User: The target is a putative inner membrane or exported protein from Gammaproteobacteria.
Target sequence: MSMTADKLAGLLESKGMTIFTRVKHSDSAKKVGVELRPTELIIFGNPKVGSPLMACNQSVAIDLPQKALIMEDDQGEVWLVYNSPSYLAARHHIEGCDKVLSKVEGALANFAKGATQ
Starting nanobody, numbered sequentially along the chain: QVQLQESGGGLVQPGGSLRLSCAASGRISSDDAVSWFRQAPGKEREFVAVASLGGGRTFYADSVQGRFTVSRDDAKNTVYLQMNSLKPEDTAVYYCAIDLRHIVIAKDDYWGQGTQVTVSA

Advisor: All the structures and outcomes discussed here are predicted by computation, and none is measured.

User: Should I expect p.Tyr110Lys, in the binder's CDR3, to boost binding?

Advisor: The starting design, our template, has no reliable docked position, so Tyr110 has no known partner. No, expect about the same binding. Trading the ring for a positive charge leaves the placement uncertain, and the template stays.

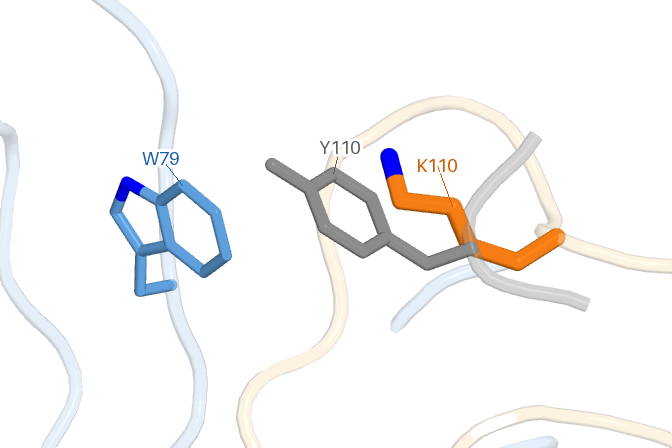
Close-up of p.Tyr110Lys with target Trp79, showing the old side chain in gray, the new one in orange and target residues in blue. In every panel, a dashed line is a polar contact in that particular model; the description keeps to bonds found in a majority of the models.

User: Judge p.Ser35Tyr/p.Arg57Ile/p.Ile103Leu, one change in each CDR, at residues with no known contacts: does binding drop?

Advisor: Yes, it is predicted to drop. The mutant is more hydrophobic but still finds no definite site, so no contact explains the decline. It is set aside.

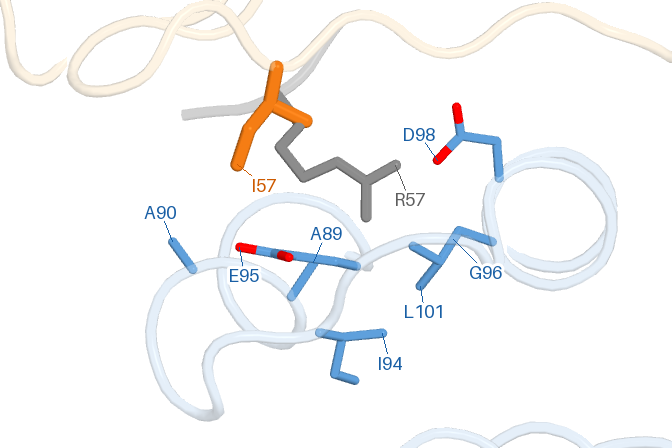
The p.Arg57Ile change with target Ala89, Ile94, Gly96 and Asp98.

User: Tell me what p.Val50Tyr/p.Phe59Pro in CDR2, together with p.Ile105Leu in CDR3, does to affinity. None of the three has an established partner.

Advisor: It lowers predicted affinity, and docking remains unresolved. Proline might disturb the backbone at 59, but the changes cannot be judged separately. None is kept.

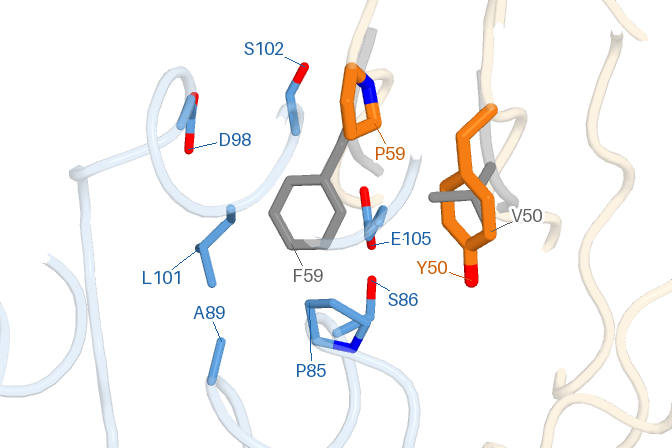
The p.Val50Tyr/p.Phe59Pro changes with target Ser86, Asp98, Leu101 and Glu105.

User: Describe how p.Ala106Val binds compared with the template, where this CDR3 alanine has no defined contact.

Advisor: It is modelled to bind about as the template does. A little more hydrophobic bulk fails to settle the binder on the target, so Ala106 stays.

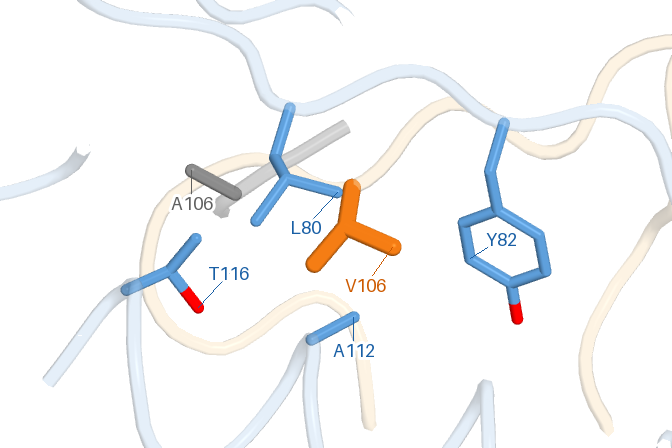
The p.Ala106Val change with target Leu80, Tyr82 and Ala112, the old binder overlaid on the new pose.

User: CDR3's Asp99 also has no known partner. Is p.Asp99Pro a gain or a loss for binding, in your view?

Advisor: A predicted loss, again without a trustworthy pose. Proline removes a charge and restricts the base of the loop, and either might matter. Asp99 stays.

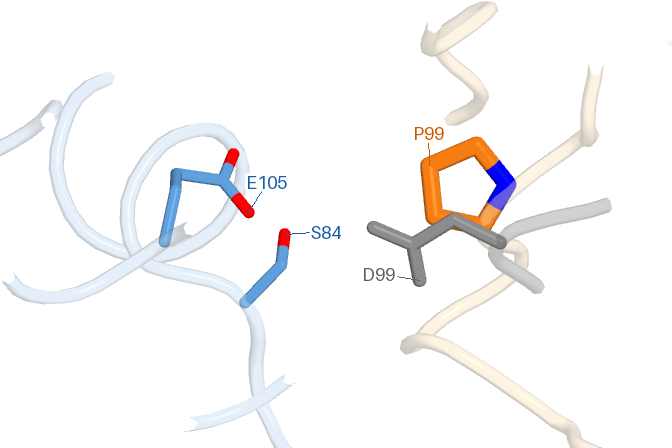
The p.Asp99Pro change with target Ser84 and Glu105.

User: Should I expect p.Asp99Pro/p.Arg101Tyr/p.Tyr110Pro to boost binding? All three are CDR3 residues without assigned contacts.

Advisor: No, expect a decline, and no clear docking. Pro99 is unfavorable alone, and the other changes do not rescue it. The template is unchanged.

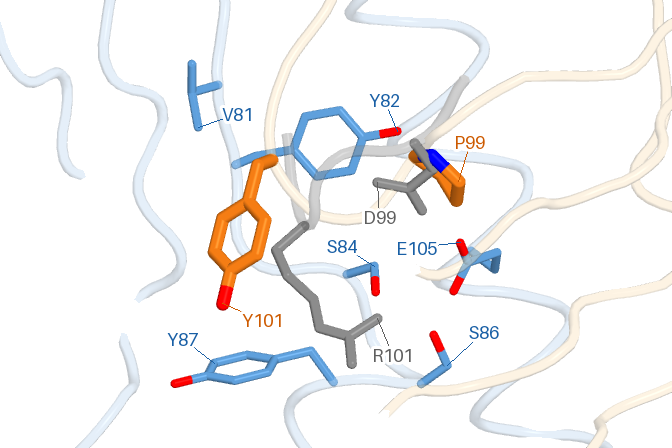
The p.Asp99Pro/p.Arg101Tyr changes with target Tyr82, Ser84, Tyr87 and Glu105.

User: Judge p.Arg57Ser/p.Ile103Phe/p.Lys107Tyr, at CDR2 and CDR3 positions whose partners are unknown: does binding drop?

Advisor: Yes, the model has it dropping. The binder loses two positive charges and gains two rings, but with its placement still uncertain, the cause is unclear. The mutant is discarded.

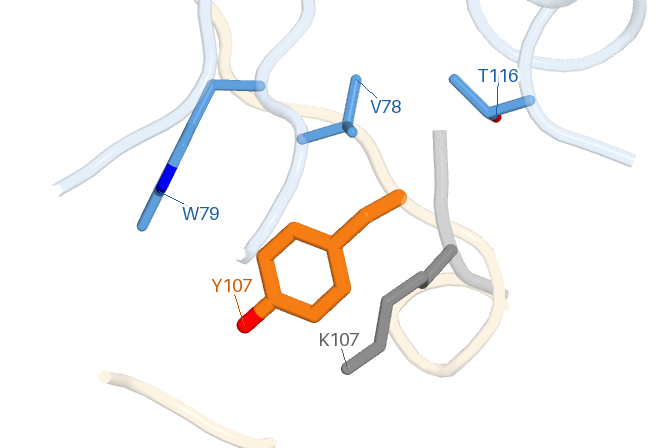
The p.Lys107Tyr change with target Val78, Trp79 and Thr116, the old binder overlaid on the new pose.

User: Tell me what p.His102Gly/p.Ala106Ser/p.Lys107Arg does to affinity. These CDR3 residues have no established contacts either.

Advisor: It raises predicted affinity greatly, and this mutant becomes the template. A definite pose appears. Binder Gly102 makes a backbone-to-backbone hydrogen bond with target Ser84, and binder Ser106 makes one with target Leu80, also nestling against it. Binder Arg107 lies against target Trp79.

CDR3 seems to pair with the target's strand like an added piece of β-sheet. Glycine may permit the bend this needs, and arginine's flat, charged end suits an aromatic ring, though no single change can take the credit.

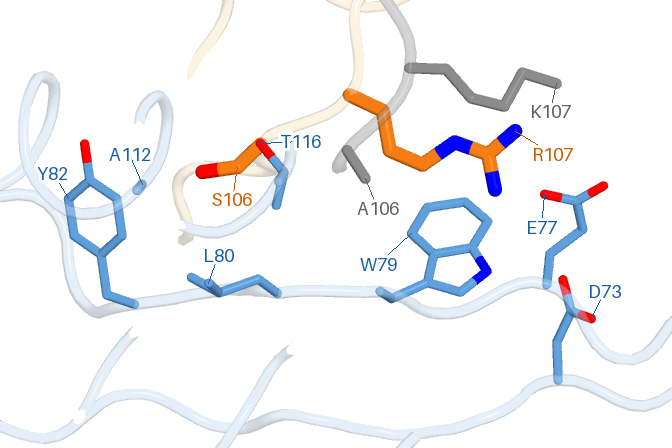
The p.Ala106Ser/p.Lys107Arg changes with target Trp79, Leu80 and Tyr82, the old binder overlaid on the new pose.

User: Describe how p.Ser35Ala/p.Phe59Asn/p.Arg107Leu binds compared with the new template. There, binder Ser35 grazes target Glu105, Phe59 rests against target Ser86, Asp98, Leu101 and Glu105, and Arg107 meets target Trp79.

Advisor: It is predicted to bind far more weakly and is rejected. Binder Ala35 has no lasting contact, and Leu107 touches target Glu77 and Trp79. Binder Asn59 hydrogen-bonds to target Ser102 but keeps only Asp98 of the ring's partners. Nearby, binder Arg57 loses its salt bridge to target Asp98.

A small polar side chain probably cannot replace the ring's broad coverage, even with a new salt bridge elsewhere, between binder Glu44 and target Lys15. The other changes may share the blame.

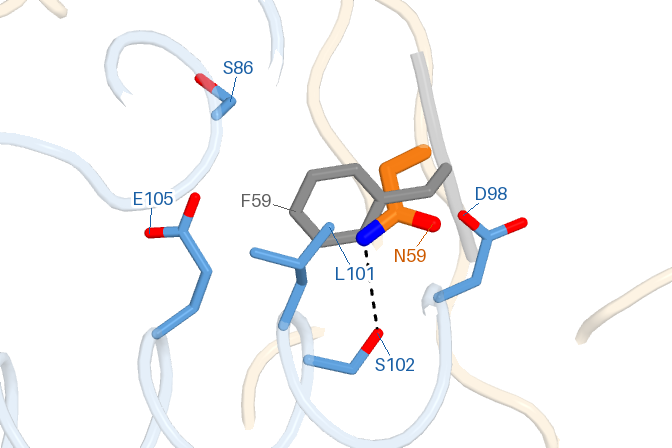
The p.Phe59Asn change with target Ser86, Asp98, Leu101, Ser102 and Glu105.

User: In CDR3, Ile105 sits against target Trp79 and Val81, while Asp108 has no persistent partner. Is p.Ile105Leu/p.Asp108Ser a gain or a loss?

Advisor: A predicted gain, and it becomes the template. Binder Leu105 keeps both hydrophobic partners, and Ser108 brushes target Thr116 and Gln117. Binder Ser106 adds a hydrogen bond to the backbone of target Leu80, while framework Phe37 and Trp111 meet target Glu105 and Lys113, although a few other contacts fade. Leucine's shape or the loss of a negative charge may let the binder seat better; the two are not separated.

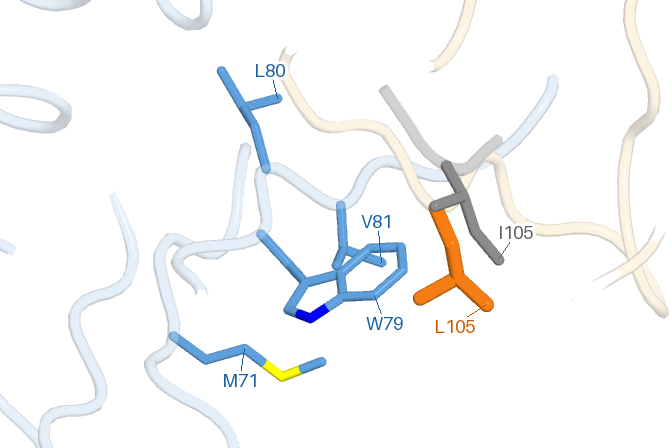
The p.Ile105Leu change with target Met71, Trp79, Leu80 and Val81.

User: Should I expect p.Gly102His/p.Leu105Ile to boost binding? It restores two starting residues, where Gly102 bonds to target Ser84 and Leu105 touches target Trp79 and Val81.

Advisor: No, expect a steep decline, so the template stands. Binder His102 leans on target Tyr87 and lacks the backbone bond to Ser84, while binder Ile105 reaches only target Trp79. Since an earlier template docks well with Ile105, histidine is the likelier problem, perhaps because the loop needs glycine's freedom here.

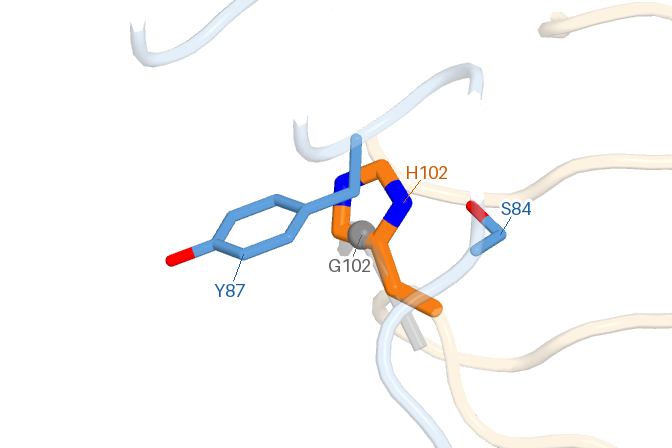
The p.Gly102His change with target Ser84 and Tyr87.

User: Judge p.Gly56Phe/p.Ser106Phe/p.Arg107Leu: does binding drop? CDR2's Gly56 skims target Ala90, Ser106 hydrogen-bonds to target Leu80, and Arg107 lies on target Trp79.

Advisor: Yes, it drops sharply in the prediction, and nothing is kept. Binder Phe56 finds no stable partner. Binder Phe106 retains the backbone pairing with target Leu80, gives up serine's extra bond and touches target Tyr82 and Ala112. Binder Leu107 again meets target Glu77 and Trp79. Both mutants carrying Leu107 fare badly, hinting that arginine suits this spot better, but neither isolates it.

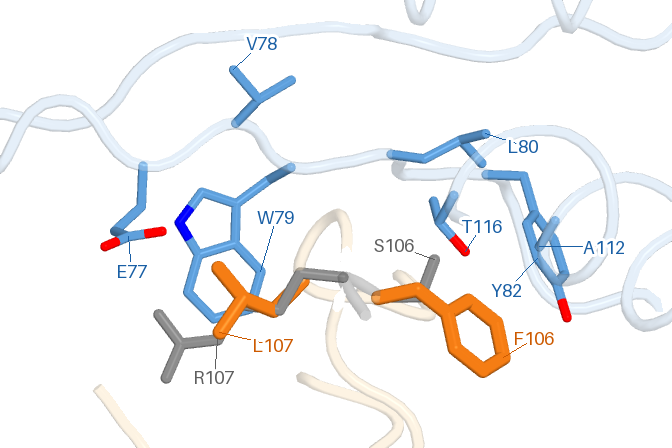
The p.Ser106Phe/p.Arg107Leu changes with target Glu77, Trp79, Leu80, Tyr82 and Ala112.

User: Tell me what p.Gly56Asn/p.Val104Pro/p.Ser108Leu does to affinity. Binder Val104 pairs its backbone with target Tyr82 and lies against it; Gly56 only grazes target Ala90, and Ser108 target Thr116 and Gln117.

Advisor: It lowers predicted affinity greatly, and the template stays. Binder Pro104 touches target Val81, Tyr82 and Asn83, but the backbone bond is gone, as is the one from binder Gly102 to target Ser84. Binder Asn56 holds no contact, and Leu108 just reaches target Thr116. Proline has no backbone NH to donate, so it probably breaks the strand pairing.

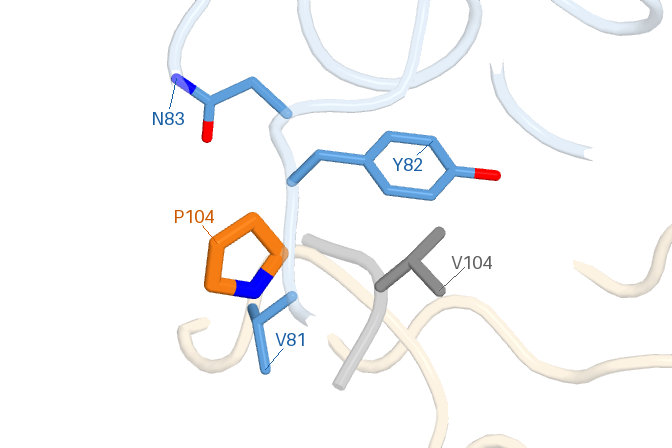
The p.Val104Pro change with target Val81, Tyr82 and Asn83, the old binder overlaid on the new pose.

User: Describe how p.Phe59Arg/p.Val104Phe binds compared with the template, in which Phe59 covers target Ser86, Asp98, Leu101 and Glu105, and Val104 pairs with target Tyr82.

Advisor: It is modelled to bind far more weakly, with no dependable pose left, and is dropped. Arginine might seem a match for the target's acidic residues, but it may lose the ring's fit, and phenylalanine may be too large at 104. Either could be responsible.

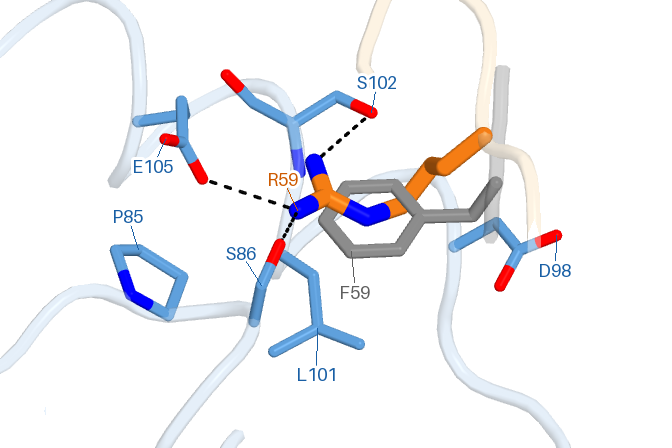
The p.Phe59Arg change with target Ser86, Asp98, Leu101 and Glu105.

User: Is p.Val104Pro alone a gain or a loss, given the valine's backbone bond and contact with target Tyr82?

Advisor: A large predicted loss, and the binder no longer docks convincingly. This change is damaging by itself, which supports the idea that position 104 must hydrogen-bond as part of a strand. Val104 stays.

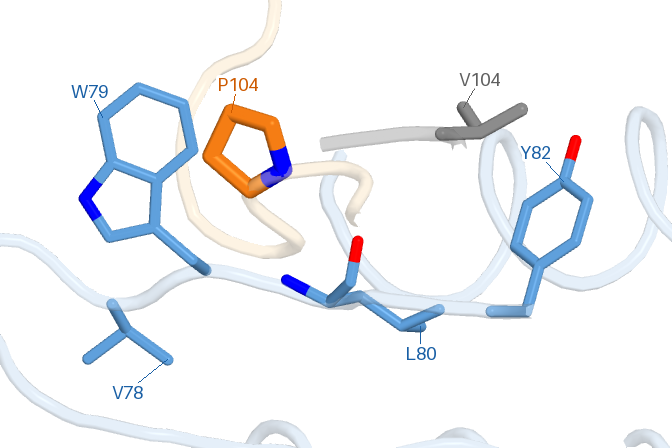
The p.Val104Pro change with target Trp79, Leu80 and Tyr82, the mutant overlaid on the template's pose.

User: Should I expect p.Gly56Leu to boost binding, where the glycine makes only glancing contact with target Ala90?

Advisor: No, expect a decline. Leucine makes the same faint contact, so the interface does not explain it. CDR2 may prefer glycine's flexibility, and Gly56 stays.

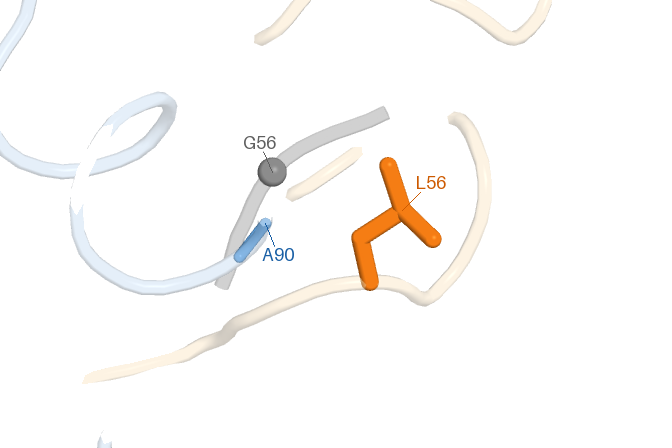
The p.Gly56Leu change with target Ala90, the old binder overlaid on the new pose.

User: Judge p.Gly102Leu/p.Val104Arg, at the residues whose backbones bond to target Ser84 and Tyr82: does binding drop?

Advisor: Yes, predicted binding falls steeply, and no credible pose remains. Both positions receive larger side chains, which may crowd the paired strands or distort the loop, though their effects are not separated. The template is unchanged.

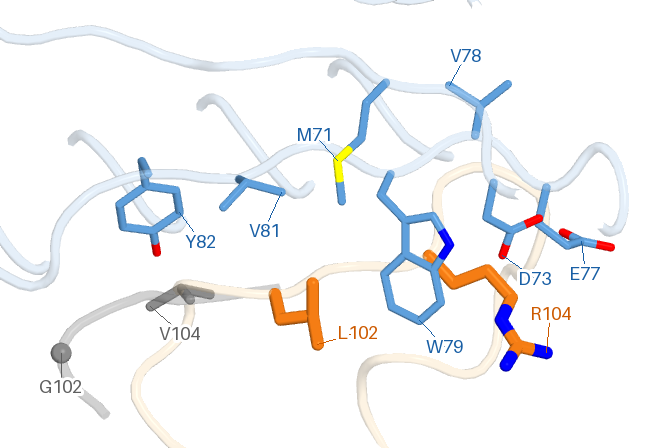
The p.Gly102Leu/p.Val104Arg changes with target Val78, Trp79, Val81 and Tyr82, the mutant overlaid on the template's pose.

User: Tell me what p.Ile103Tyr does to affinity. This CDR3 isoleucine rests on target Val81.

Advisor: It lowers predicted affinity, so Ile103 stays. Tyrosine still meets target Val81, but binder Ser106 loses its extra bond to target Leu80, and binder Phe37 parts from target Glu105. The ring adds no partner and may nudge the loop out of place.

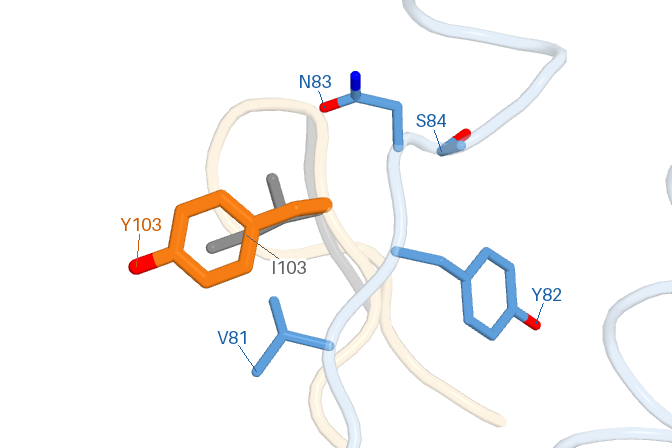
The p.Ile103Tyr change with target Val81, Tyr82, Asn83 and Ser84.

User: Describe how p.Ser106Met binds compared with the template, where the serine pairs its backbone with target Leu80 and adds another hydrogen bond to that residue's backbone.

Advisor: It is predicted to bind more tightly and becomes the template. Binder Met106 keeps the backbone pairing and reaches Ala112 on a target helix, while binder Ile103 gains contact with target Tyr82. Serine's extra bond and the contact of binder Phe37 with target Glu105 disappear, so neither seems essential. Flexible, nonpolar methionine probably fills space between the target's strand and helix. Phe106 also reaches Ala112, but its companion changes obscure whether a ring is tolerated.

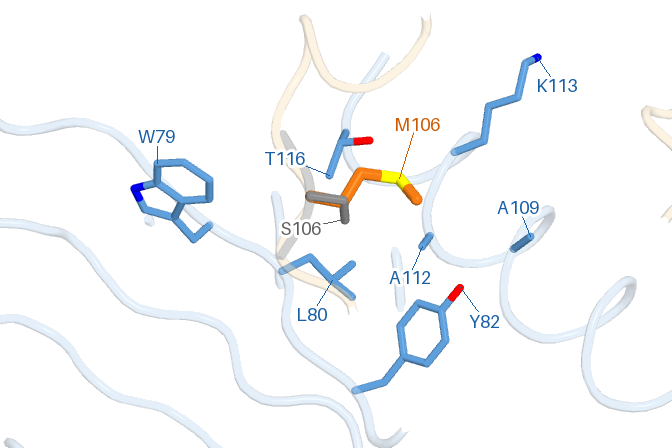
The p.Ser106Met change with target Leu80, Tyr82, Ala109 and Ala112.

User: Which design is best overall, and what does this target want from a binder?

Advisor: The best is that template, carrying p.His102Gly/p.Ile105Leu/p.Ala106Met/p.Lys107Arg/p.Asp108Ser. It docks with confidence and is predicted to bind far better than the starting design.
Final sequence: QVQLQESGGGLVQPGGSLRLSCAASGRISSDDAVSWFRQAPGKEREFVAVASLGGGRTFYADSVQGRFTVSRDDAKNTVYLQMNSLKPEDTAVYYCAIDLRGIVLMRSDYWGQGTQVTVSA

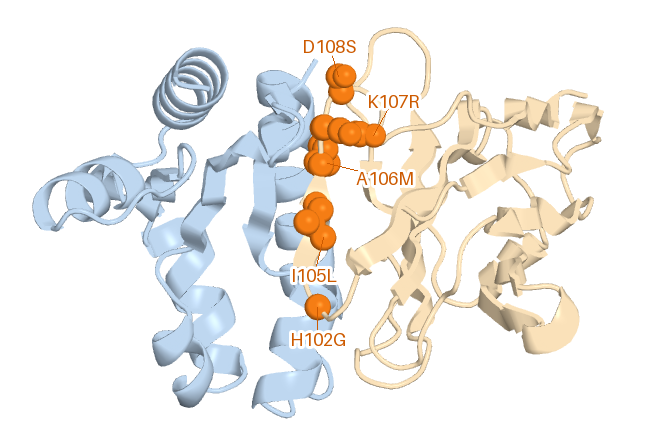
The whole final complex, with the target in pale blue, the binder in pale orange and side chains that differ from the start as orange spheres.

The predictions favor a CDR3 that runs along the target's strand, with the backbones of binder positions 102, 104 and 106 bonded to target Ser84, Tyr82 and Leu80. They favor glycine at 102, compact valine at 104 and flexible, hydrophobic methionine at 106. Aliphatic Ile103 and Leu105 cover target Val81, and Leu105 and Arg107 lie against target Trp79. Neutral serine at 108 comes with a gain it shares with Leu105.

Beside the strand, the modelled interface uses an aromatic residue at binder 59 against target Ser86, Asp98, Leu101 and Glu105, and salt bridges from binder Arg57 and Asp62 to target Asp98 and Lys99. Framework Phe37, Phe47 and Trp111 add contact along the target's helical surface.

The predictions argue against proline at binder 104 or 99, tyrosine at 103 and leucine at 56. From combined changes, they also warn against bulk at 102 or 104 and against replacing Phe59 or Arg107. Above all, they favor adding hydrophobic contact where the backbone pairing stays intact.